Designing a minibinder against an archaeal TATA-box binding protein

The target is the TATA-box binding protein (TBP) of Candidatus Micrarchaeota, a member of the family that recognizes promoter DNA to help start transcription. The site is a stretch of beta sheet with its neighboring loops, and the binder is a helical protein of 92 residues.

Target sequence: MVKAKNPKKVSKSKPVAKESVKERGNSSLDNPKINIQNIVVSADLHATIDLYSLSKDVKAVDYEPEQFPGAIFRVPESKAIILFKNGKMICTGSKTEKEVKEVLDYVSKVVSKFVVSLN

Starting binder sequence: DEEIETLLRYVRRGIRQIERGEGSKEKNEEKIQDGLLGLRQLADEMTKEDAREAKRLAKKAIRKAKKKGIDISEIYSIYLQALKKLEEVINN

Backbone model:
């Protein structure tokens, strides 16, 4: 079983617009709508992963190590997940913390059978 | 080493594809993004020599993408993050 730990420091926000108008009171103009378009999450599974076996058994995973060192998970909704053999991974395209958690849980679950060693 | 060498080769190929006007702008953007993410994530495993080359390639990738009209707005922060990690390796 892969021990999927939340990363020590996860960059989860790249806000499109974030304004703080602290002295204007409580009108809706003091609290602009924020549409987060892309959260980039860096995570470490603390495990060495057999990417070849993963890609062979999981059709959503593309791994061509002669071309690119990471396994790429094909996911919908403009998300990209890249996982490296050393257990480090990046997820882009999430818009909420809930989506981030769902992606990390998904990856941990899928990868658990392909852990070669824990780090 | 082999992973780092493969990653640098991947970035170089993406740059050449852009220079030759091959592929769609969307596919070229995706390829540059994946390369930059890889550079960011594997920087700590690089030698100083490889990190210097990676930094040169990252800068070149952004410059060539802009010159060819590829919208780099969504990947620019990833580029800056990669540069920061690479500079930490070079200066450490």
């Amino acid at each position: 079983m892969v021990k999927a730990k939340n990363p020590k420091k996860v960059s989860k926000s790249k806000p499109v617009a974030k304004e703080s108008v602290k002295e204007r009171g409580n009108s809706s103009l003091d609290n602009p709508k924020i549409n987060i378009q892309n959260i980039v999450v860096s995570a470490d599974l603390h495990a060495t992963i057999d990417l070849y076996s993963l890609s062979k058994d999981v059709k959503a995973v593309d791994y061509e190590p002669e071309q690119f060192p990471g396994a790429i998970f094909r996911v919908p909704e403009s998300k990209a997940i890249i996982l490296f053999k050393n257990g480090k991974m990046i997820c882009t395209g999430s818009k909420t913390e809930k989506e981030v958690k769902e992606v990390l849980d998904y990856v941990s679950k899928v990868v658990s059978k392909f852990v070669v060693s824990l780090n | 080493d082999e992973e780092i060498e493969t990653l640098l080769r991947y970035v170089r190929r993406g740059i050449r594809q852009i220079e030759r006007g091959e592929g769609s702008k969307e596919k070229n953007e995706e390829k540059i993004q994946d390369g930059l993410l890889g550079l960011r994530q594997l920087a700590d495993e690089m030698t100083k020599e490889d990190a210097r080359e990676a930094k040169r390639l990252a800068k070149k990738a952004i410059r060539k993408a802009k010159k060819k009209g590829i919208d780099i707005s969504e990947i620019y922060s990833i580029y800056l993050q990669a540069l920061k990690k690479l500079e930490e390796v070079i200066n450490n």

On TBP, the strands present nonpolar side chains such as Val40, Ile82, Phe84 and Ile90 alongside Ser42, Lys88 and Thr92, while an adjacent loop runs from Pro65 to Pro69. The starting binder lays helix 1 against that loop and helix 2 mainly across the strands.

Every structure and every effect on binding here is computed, a judgment from structure prediction and not a measurement. Each variant makes substitutions in the best binder so far, called the incumbent, and is compared with it.

1. Glu74Gln removes a charge from helix 4, where the glutamate only grazes TBP's Lys14. Carrying Glu74Gln, the modeled complex appears about as stable as the incumbent's, and the starting design stays. The glutamine finds no lasting partner, although binder Leu42 picks up TBP's Pro69. Position 74 probably lies too far toward the margin for this change to matter.

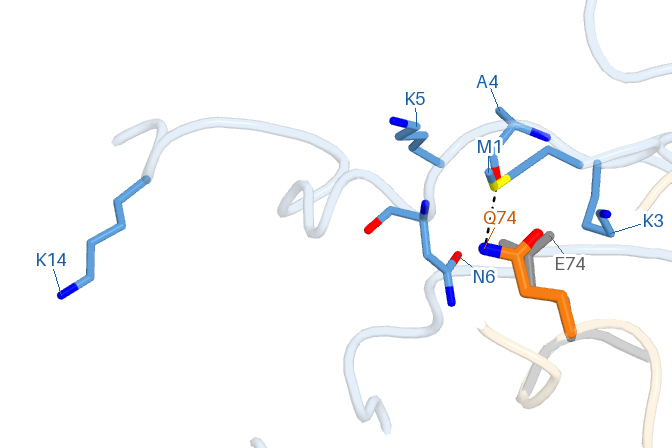
Glu74Gln, with the old side chain in gray, the new one in orange and target residues, including Lys3, Lys5 and Lys14, in blue. Only one of the repeated predictions is pictured each time, with dashes for its possible hydrogen bonds; the text goes by what most predictions agree on, which may be fewer bonds.

2. Arg9Lys+Arg13Tyr alters helix 1, where Arg9 brushes TBP's Glu66 and Arg13 hydrogen-bonds to the side chain and backbone of TBP's Gln67. Predicted binding worsens sharply, and the pair is dropped. The binder can no longer be placed with confidence, so there are no new contacts to read. Losing the arginine's hydrogen bonds is a plausible cause, but the two substitutions cannot be separated.

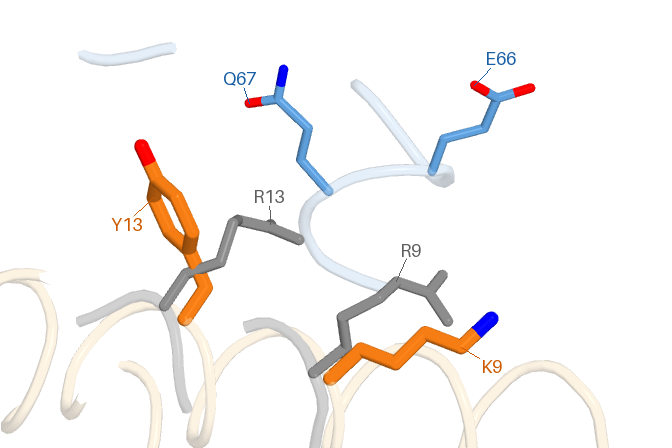
Arg9Lys+Arg13Tyr, shown with target Glu66 and Gln67.

3. Gln41Met replaces a helix 2 glutamine that hydrogen-bonds to TBP's Ser42 and Met89 backbone while resting against its Phe84, Lys88 and Ile90. On a quick computational pass, the substitution seems to help binding, and this variant becomes the incumbent. Methionine lies against TBP's Ser42, Phe84, Lys88 and Ile90, and binder Leu42 reaches TBP's Pro69. In such a greasy patch, a flexible nonpolar chain is apparently worth more than the hydrogen bonds it gives up, perhaps because an amide must shed water to be buried.

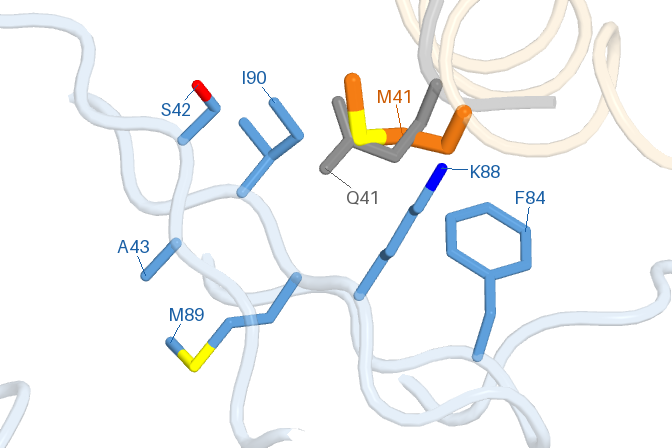
Gln41Met among target Ser42, Phe84, Lys88, Met89 and Ile90.

4. Thr6Ile+Arg40Tyr changes a helix 1 threonine that touches TBP's Gln67 and Phe68, and a helix 2 arginine that hydrogen-bonds to TBP's Ser42. In the prediction, the pair appears to boost binding, and both substitutions are carried forward. The binder shifts, with Ile6 adding TBP's Pro65 and Tyr40 settling on its Ile90. Binder Leu7, Leu37 and Met41 gain target Phe68, Thr92 and Met89, respectively, while binder Asp44 loses a salt bridge to target Lys88 and binder Glu45 leaves target Asn86. Broader nonpolar packing may outweigh the polar losses, though neither substitution can take the credit alone.

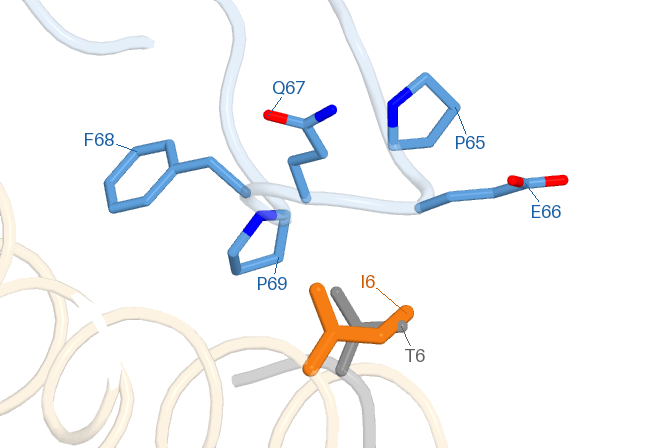
Thr6Ile beside the target loop from Pro65 to Pro69.

5. Leu37Tyr puts an aromatic ring on helix 2, where leucine covers TBP's Ile82, Ile90 and Thr92. With this substitution, affinity is expected to stay about the same, so the incumbent keeps leucine. In a shifted pose, tyrosine trades TBP's Ile82 for its Val40. Binder Asp44 and Glu45 recover their partners, but binder Leu7 and Tyr40 lose target Phe68 and Ile90. The gains and losses seem to cancel.

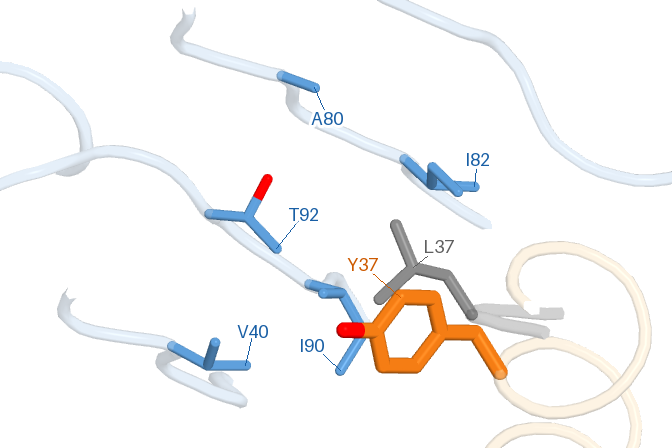
Leu37Tyr with target Val40, Ile82, Ile90 and Thr92.

6. Ile6Phe enlarges the helix 1 residue that nestles against TBP's Pro65, Gln67 and Phe68. Modeling suggests that the binder loses a great deal of affinity, and isoleucine stays. Of those partners, phenylalanine keeps only Pro65, and binder Leu42 comes off TBP's Pro69. A broad, rigid ring probably fits the contour of this loop less well than a compact, branched chain.

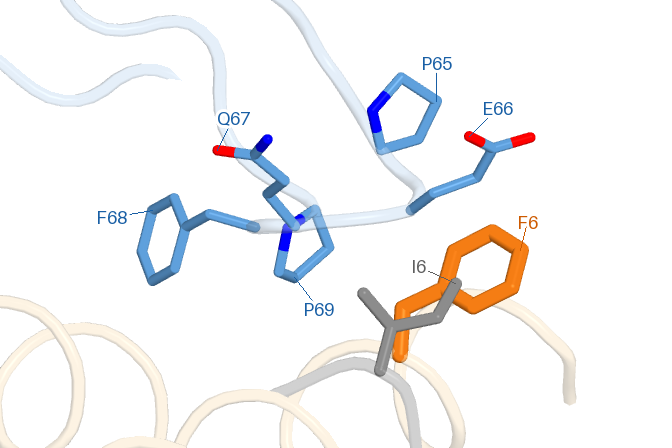
Ile6Phe and target residues Pro65 through Pro69.

7. Tyr40Ser shrinks the helix 2 side chain that leans on TBP's Ile90. With serine there, the predicted complex appears less stable than the incumbent's, so tyrosine is kept. Serine makes no consistent contact, the binder moves, and its Met41 loses TBP's Met89. The ring likely supplies useful packing, although this comparison does not tell us whether tyrosine beats the original arginine.

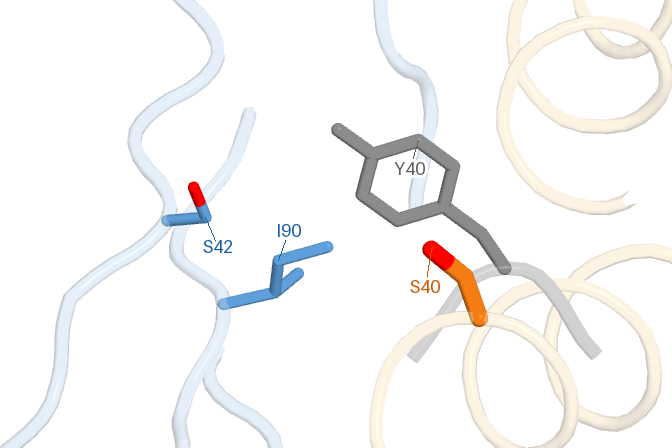
Tyr40Ser near target Ser42 and Ile90.

8. Leu7Ser puts a small polar residue on helix 1, where leucine sits against TBP's Phe68 and Pro69. Computed binding worsens greatly, and the variant is set aside. Serine only skims Pro69, while binder Asp34 and Leu42 lose target Phe68 and Pro69, respectively. Because those residues belong to helix 2, the leucine may help seat both helices around the loop.

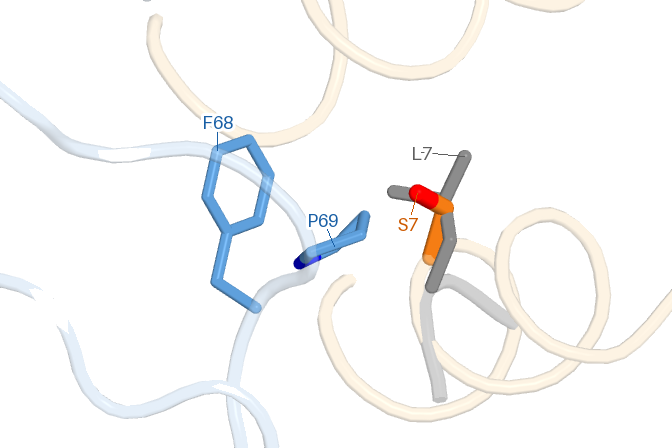
Leu7Ser next to target Phe68 and Pro69.

9. Tyr10Leu+Gly38Leu changes two neighbors of TBP's Phe68: Tyr10 on helix 1 presses against it, and Gly38 on helix 2 lightly touches both it and TBP's Phe84. At first pass, the pair seems to hurt predicted binding severely, and neither substitution is kept. No reliable binding arrangement emerges. Losing the aromatic contact, crowding the space over the glycine, or both could be responsible.

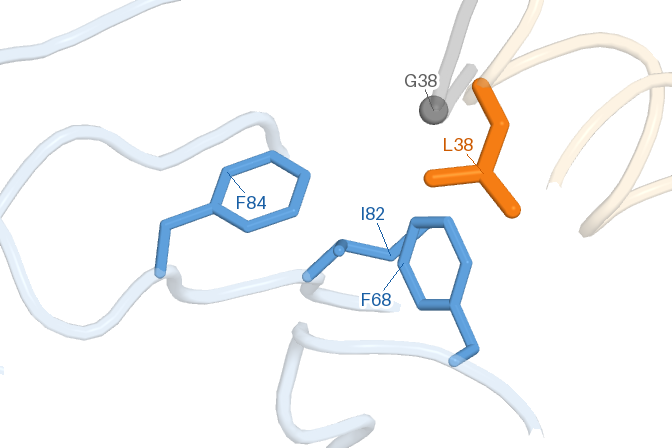
Gly38Leu with target Phe68, Ile82 and Phe84.

10. Ile6Gly removes the helix 1 side chain that meets TBP's Pro65, Gln67 and Phe68. By the calculation, this appears to compromise binding heavily, and the incumbent stands. Glycine scarcely reaches Gln67. Binder Asp34 leaves TBP's Phe68 for its Ile72 and a salt bridge with its Arg74, which evidently does not compensate. Lost packing is the likely cause, and glycine may also loosen the helix. Together with the phenylalanine result, this points to a preference for medium size.

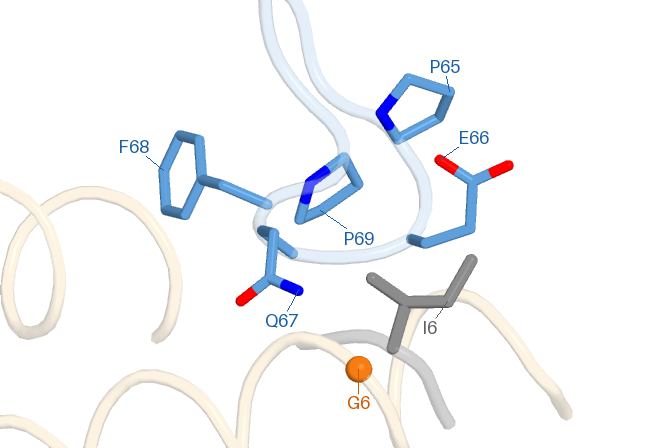
Ile6Gly alongside the target's Pro65 to Pro69 loop.

11. Met41Phe places a ring where the helix 2 methionine fits among TBP's Ser42, Phe84, Lys88, Met89 and Ile90. Affinity is expected to fall steeply, so methionine remains. Phenylalanine retains only Phe84 and Lys88, the pose changes, and binder Ile6 and Leu42 lose target Gln67 and Pro69. Being hydrophobic is apparently not enough here: methionine can probably bend along a surface that a ring cannot follow.

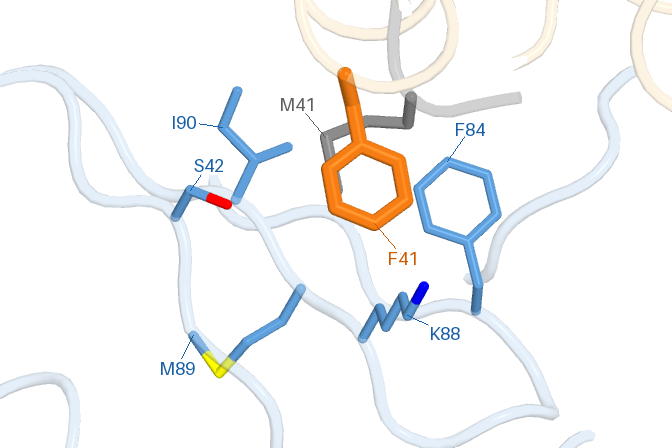
Met41Phe amid target Ser42, Phe84, Lys88, Met89 and Ile90.

12. Met41Ser+Leu42Ile changes that same methionine and its helix 2 neighbor, which spans TBP's Pro69 and Phe84. Modeling suggests a large loss of affinity, and the pair is discarded. Each new side chain touches only Phe84. Binder Tyr40 now lies against and hydrogen-bonds to TBP's Ser42, and binder Ile78 meets TBP's Val40. Thinner packing at the center probably outweighs these additions, though each substitution's share is unknown.

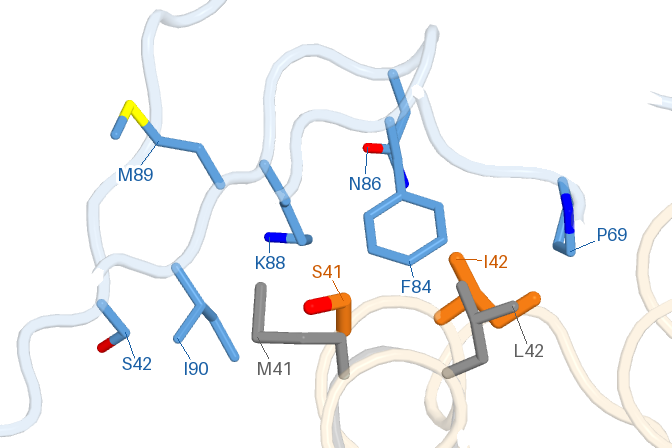
Met41Ser+Leu42Ile with target residues including Ser42, Pro69, Phe84 and Ile90.

13. Gly38Ala adds a methyl group to helix 2, where glycine makes only glancing contact with TBP's Phe68 and Phe84. Carrying alanine, the modeled complex appears more stable, and this variant becomes the incumbent. Ala38 rests on Phe68, which binder Leu7 gives up, and binder Ile78 gains TBP's Val40. The methyl plausibly fills a small gap, and alanine also favors a helix more than glycine does. The leucine of variant 9 may have been too large, but it was never tried alone.

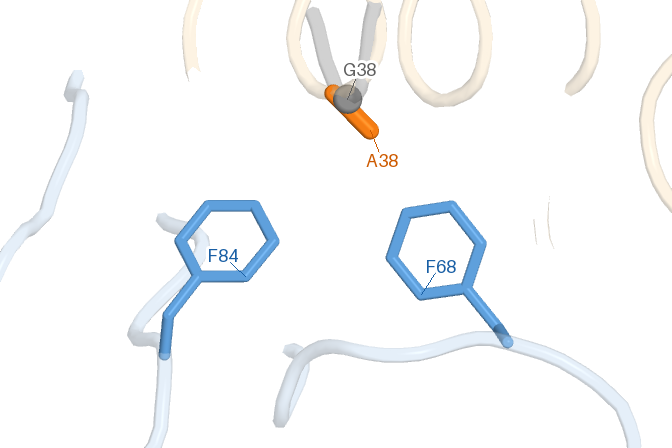
Gly38Ala beside target Phe68 and Phe84.

14. Ile78Leu moves the branch point of a helix 4 side chain that touches TBP's Val40. A quick look at the prediction suggests that this hurts binding, so isoleucine is retained. Leucine holds no stable contact with the target. Since the two residues are isomers, shape is a likelier explanation than hydrophobicity.

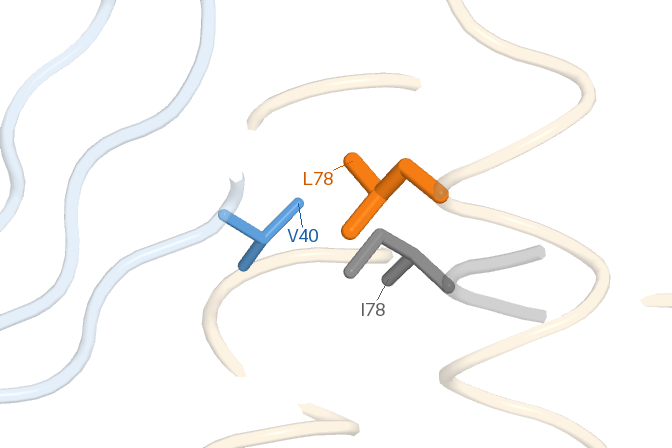
Ile78Leu and target Val40.

15. Gln33Trp introduces a bulky ring on helix 2, where glutamine just brushes TBP's Ala80 and Thr92. In the model, it appears to compromise binding badly, and it is not adopted. Tryptophan does lie against Thr92, but the binder shifts: its Arg13 loses the hydrogen bond to TBP's Gln67 backbone, and its Tyr40 and Ile78 leave target Ile90 and Val40. Making room for the ring seems to disturb contacts across the interface.

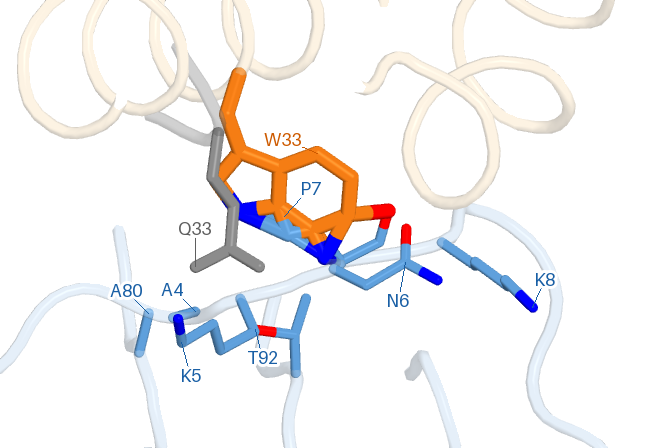
Gln33Trp with target Ala80, Thr92 and the stretch from Ala4 to Lys8.

16. Leu42Ala shortens the helix 2 side chain that bridges TBP's Pro69 and Phe84. With this substitution, affinity is predicted to drop sharply, and leucine stays. Alanine has no persistent target contact, and binder Ile78 loses TBP's Val40. The reach of leucine is probably what lets this position engage loop and sheet together.

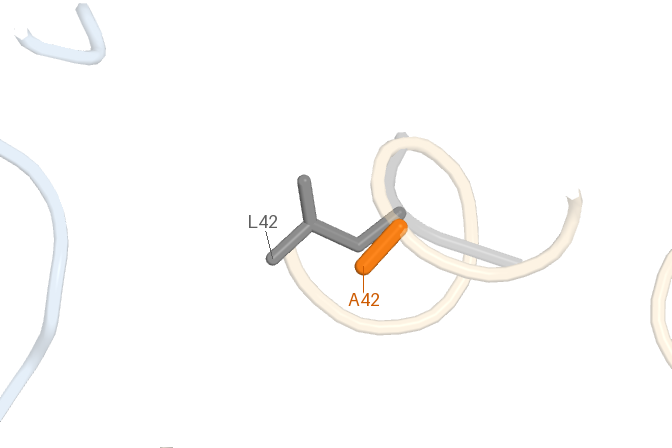
Leu42Ala, with the old binder laid onto the new pose and no target residue near enough to draw.

17. Glu3Met+Gln33Val replaces a helix 1 glutamate that rests on TBP's Pro69 and forms a salt bridge with its Lys85, along with the helix 2 glutamine at the fringe of TBP's Ala80 and Thr92. Modeling suggests that the binder loses affinity, and the incumbent is unchanged. Met3 keeps the Pro69 contact without the salt bridge, Val33 has no steady partner, and binder Met41 loses TBP's Met89. The missing charge pair may be the cause, but valine, which suits helices poorly, could also contribute.

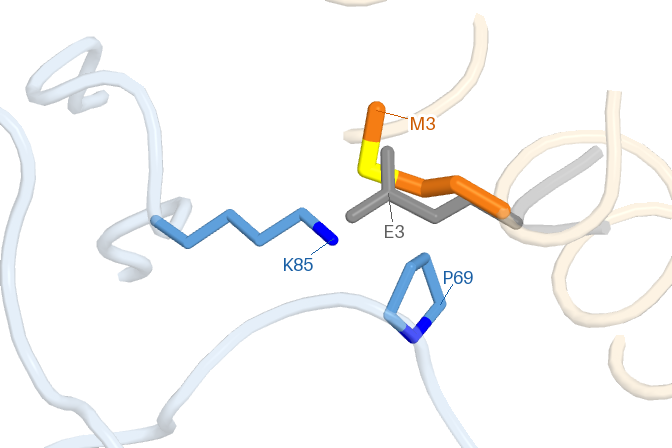
Glu3Met near target Pro69 and Lys85.

The best design overall is variant 13, which carries Thr6Ile+Gly38Ala+Arg40Tyr+Gln41Met. It is predicted to bind far better than the starting design, and its interface is modeled with confidence.

Final binder sequence: DEEIEILLRYVRRGIRQIERGEGSKEKNEEKIQDGLLALYMLADEMTKEDAREAKRLAKKAIRKAKKKGIDISEIYSIYLQALKKLEEVINN

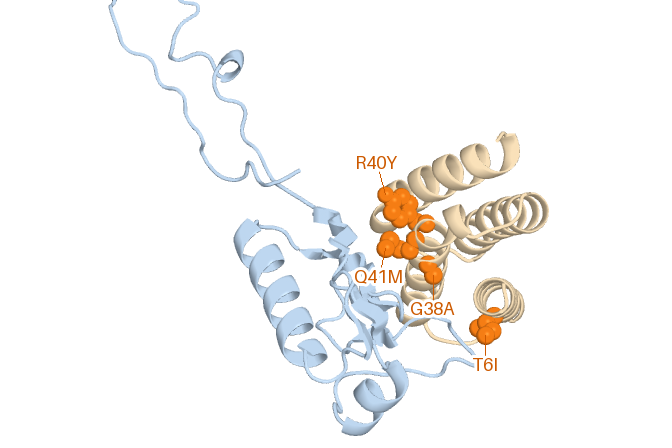
The whole final complex, with the target in pale blue, the binder in pale orange and side chains that differ from the start as orange spheres.

Over TBP's strands, the predictions favor closely fitted, mostly nonpolar side chains on binder helix 2. Position 41 does best with a flexible methionine against target Phe84 and Ile90, and position 42 with a leucine long enough to reach target Pro69 as well as Phe84. Position 40 prefers tyrosine to serine, while position 37 accepts leucine or tyrosine. On helix 4, isoleucine at position 78 extends the interface to target Val40.

Around TBP's Phe68 loop, the predictions favor a medium, branched isoleucine at binder position 6, leucine at 7 and a small alanine at 38. They also support keeping binder Tyr10 against that ring, Arg13 hydrogen-bonded to target Gln67 and Glu3 paired with target Lys85, although each of these was changed only together with another residue. They disfavor large rings at binder positions 6, 33 and 41, and cutting the side chains at 6, 7, 40 or 42 down to small ones.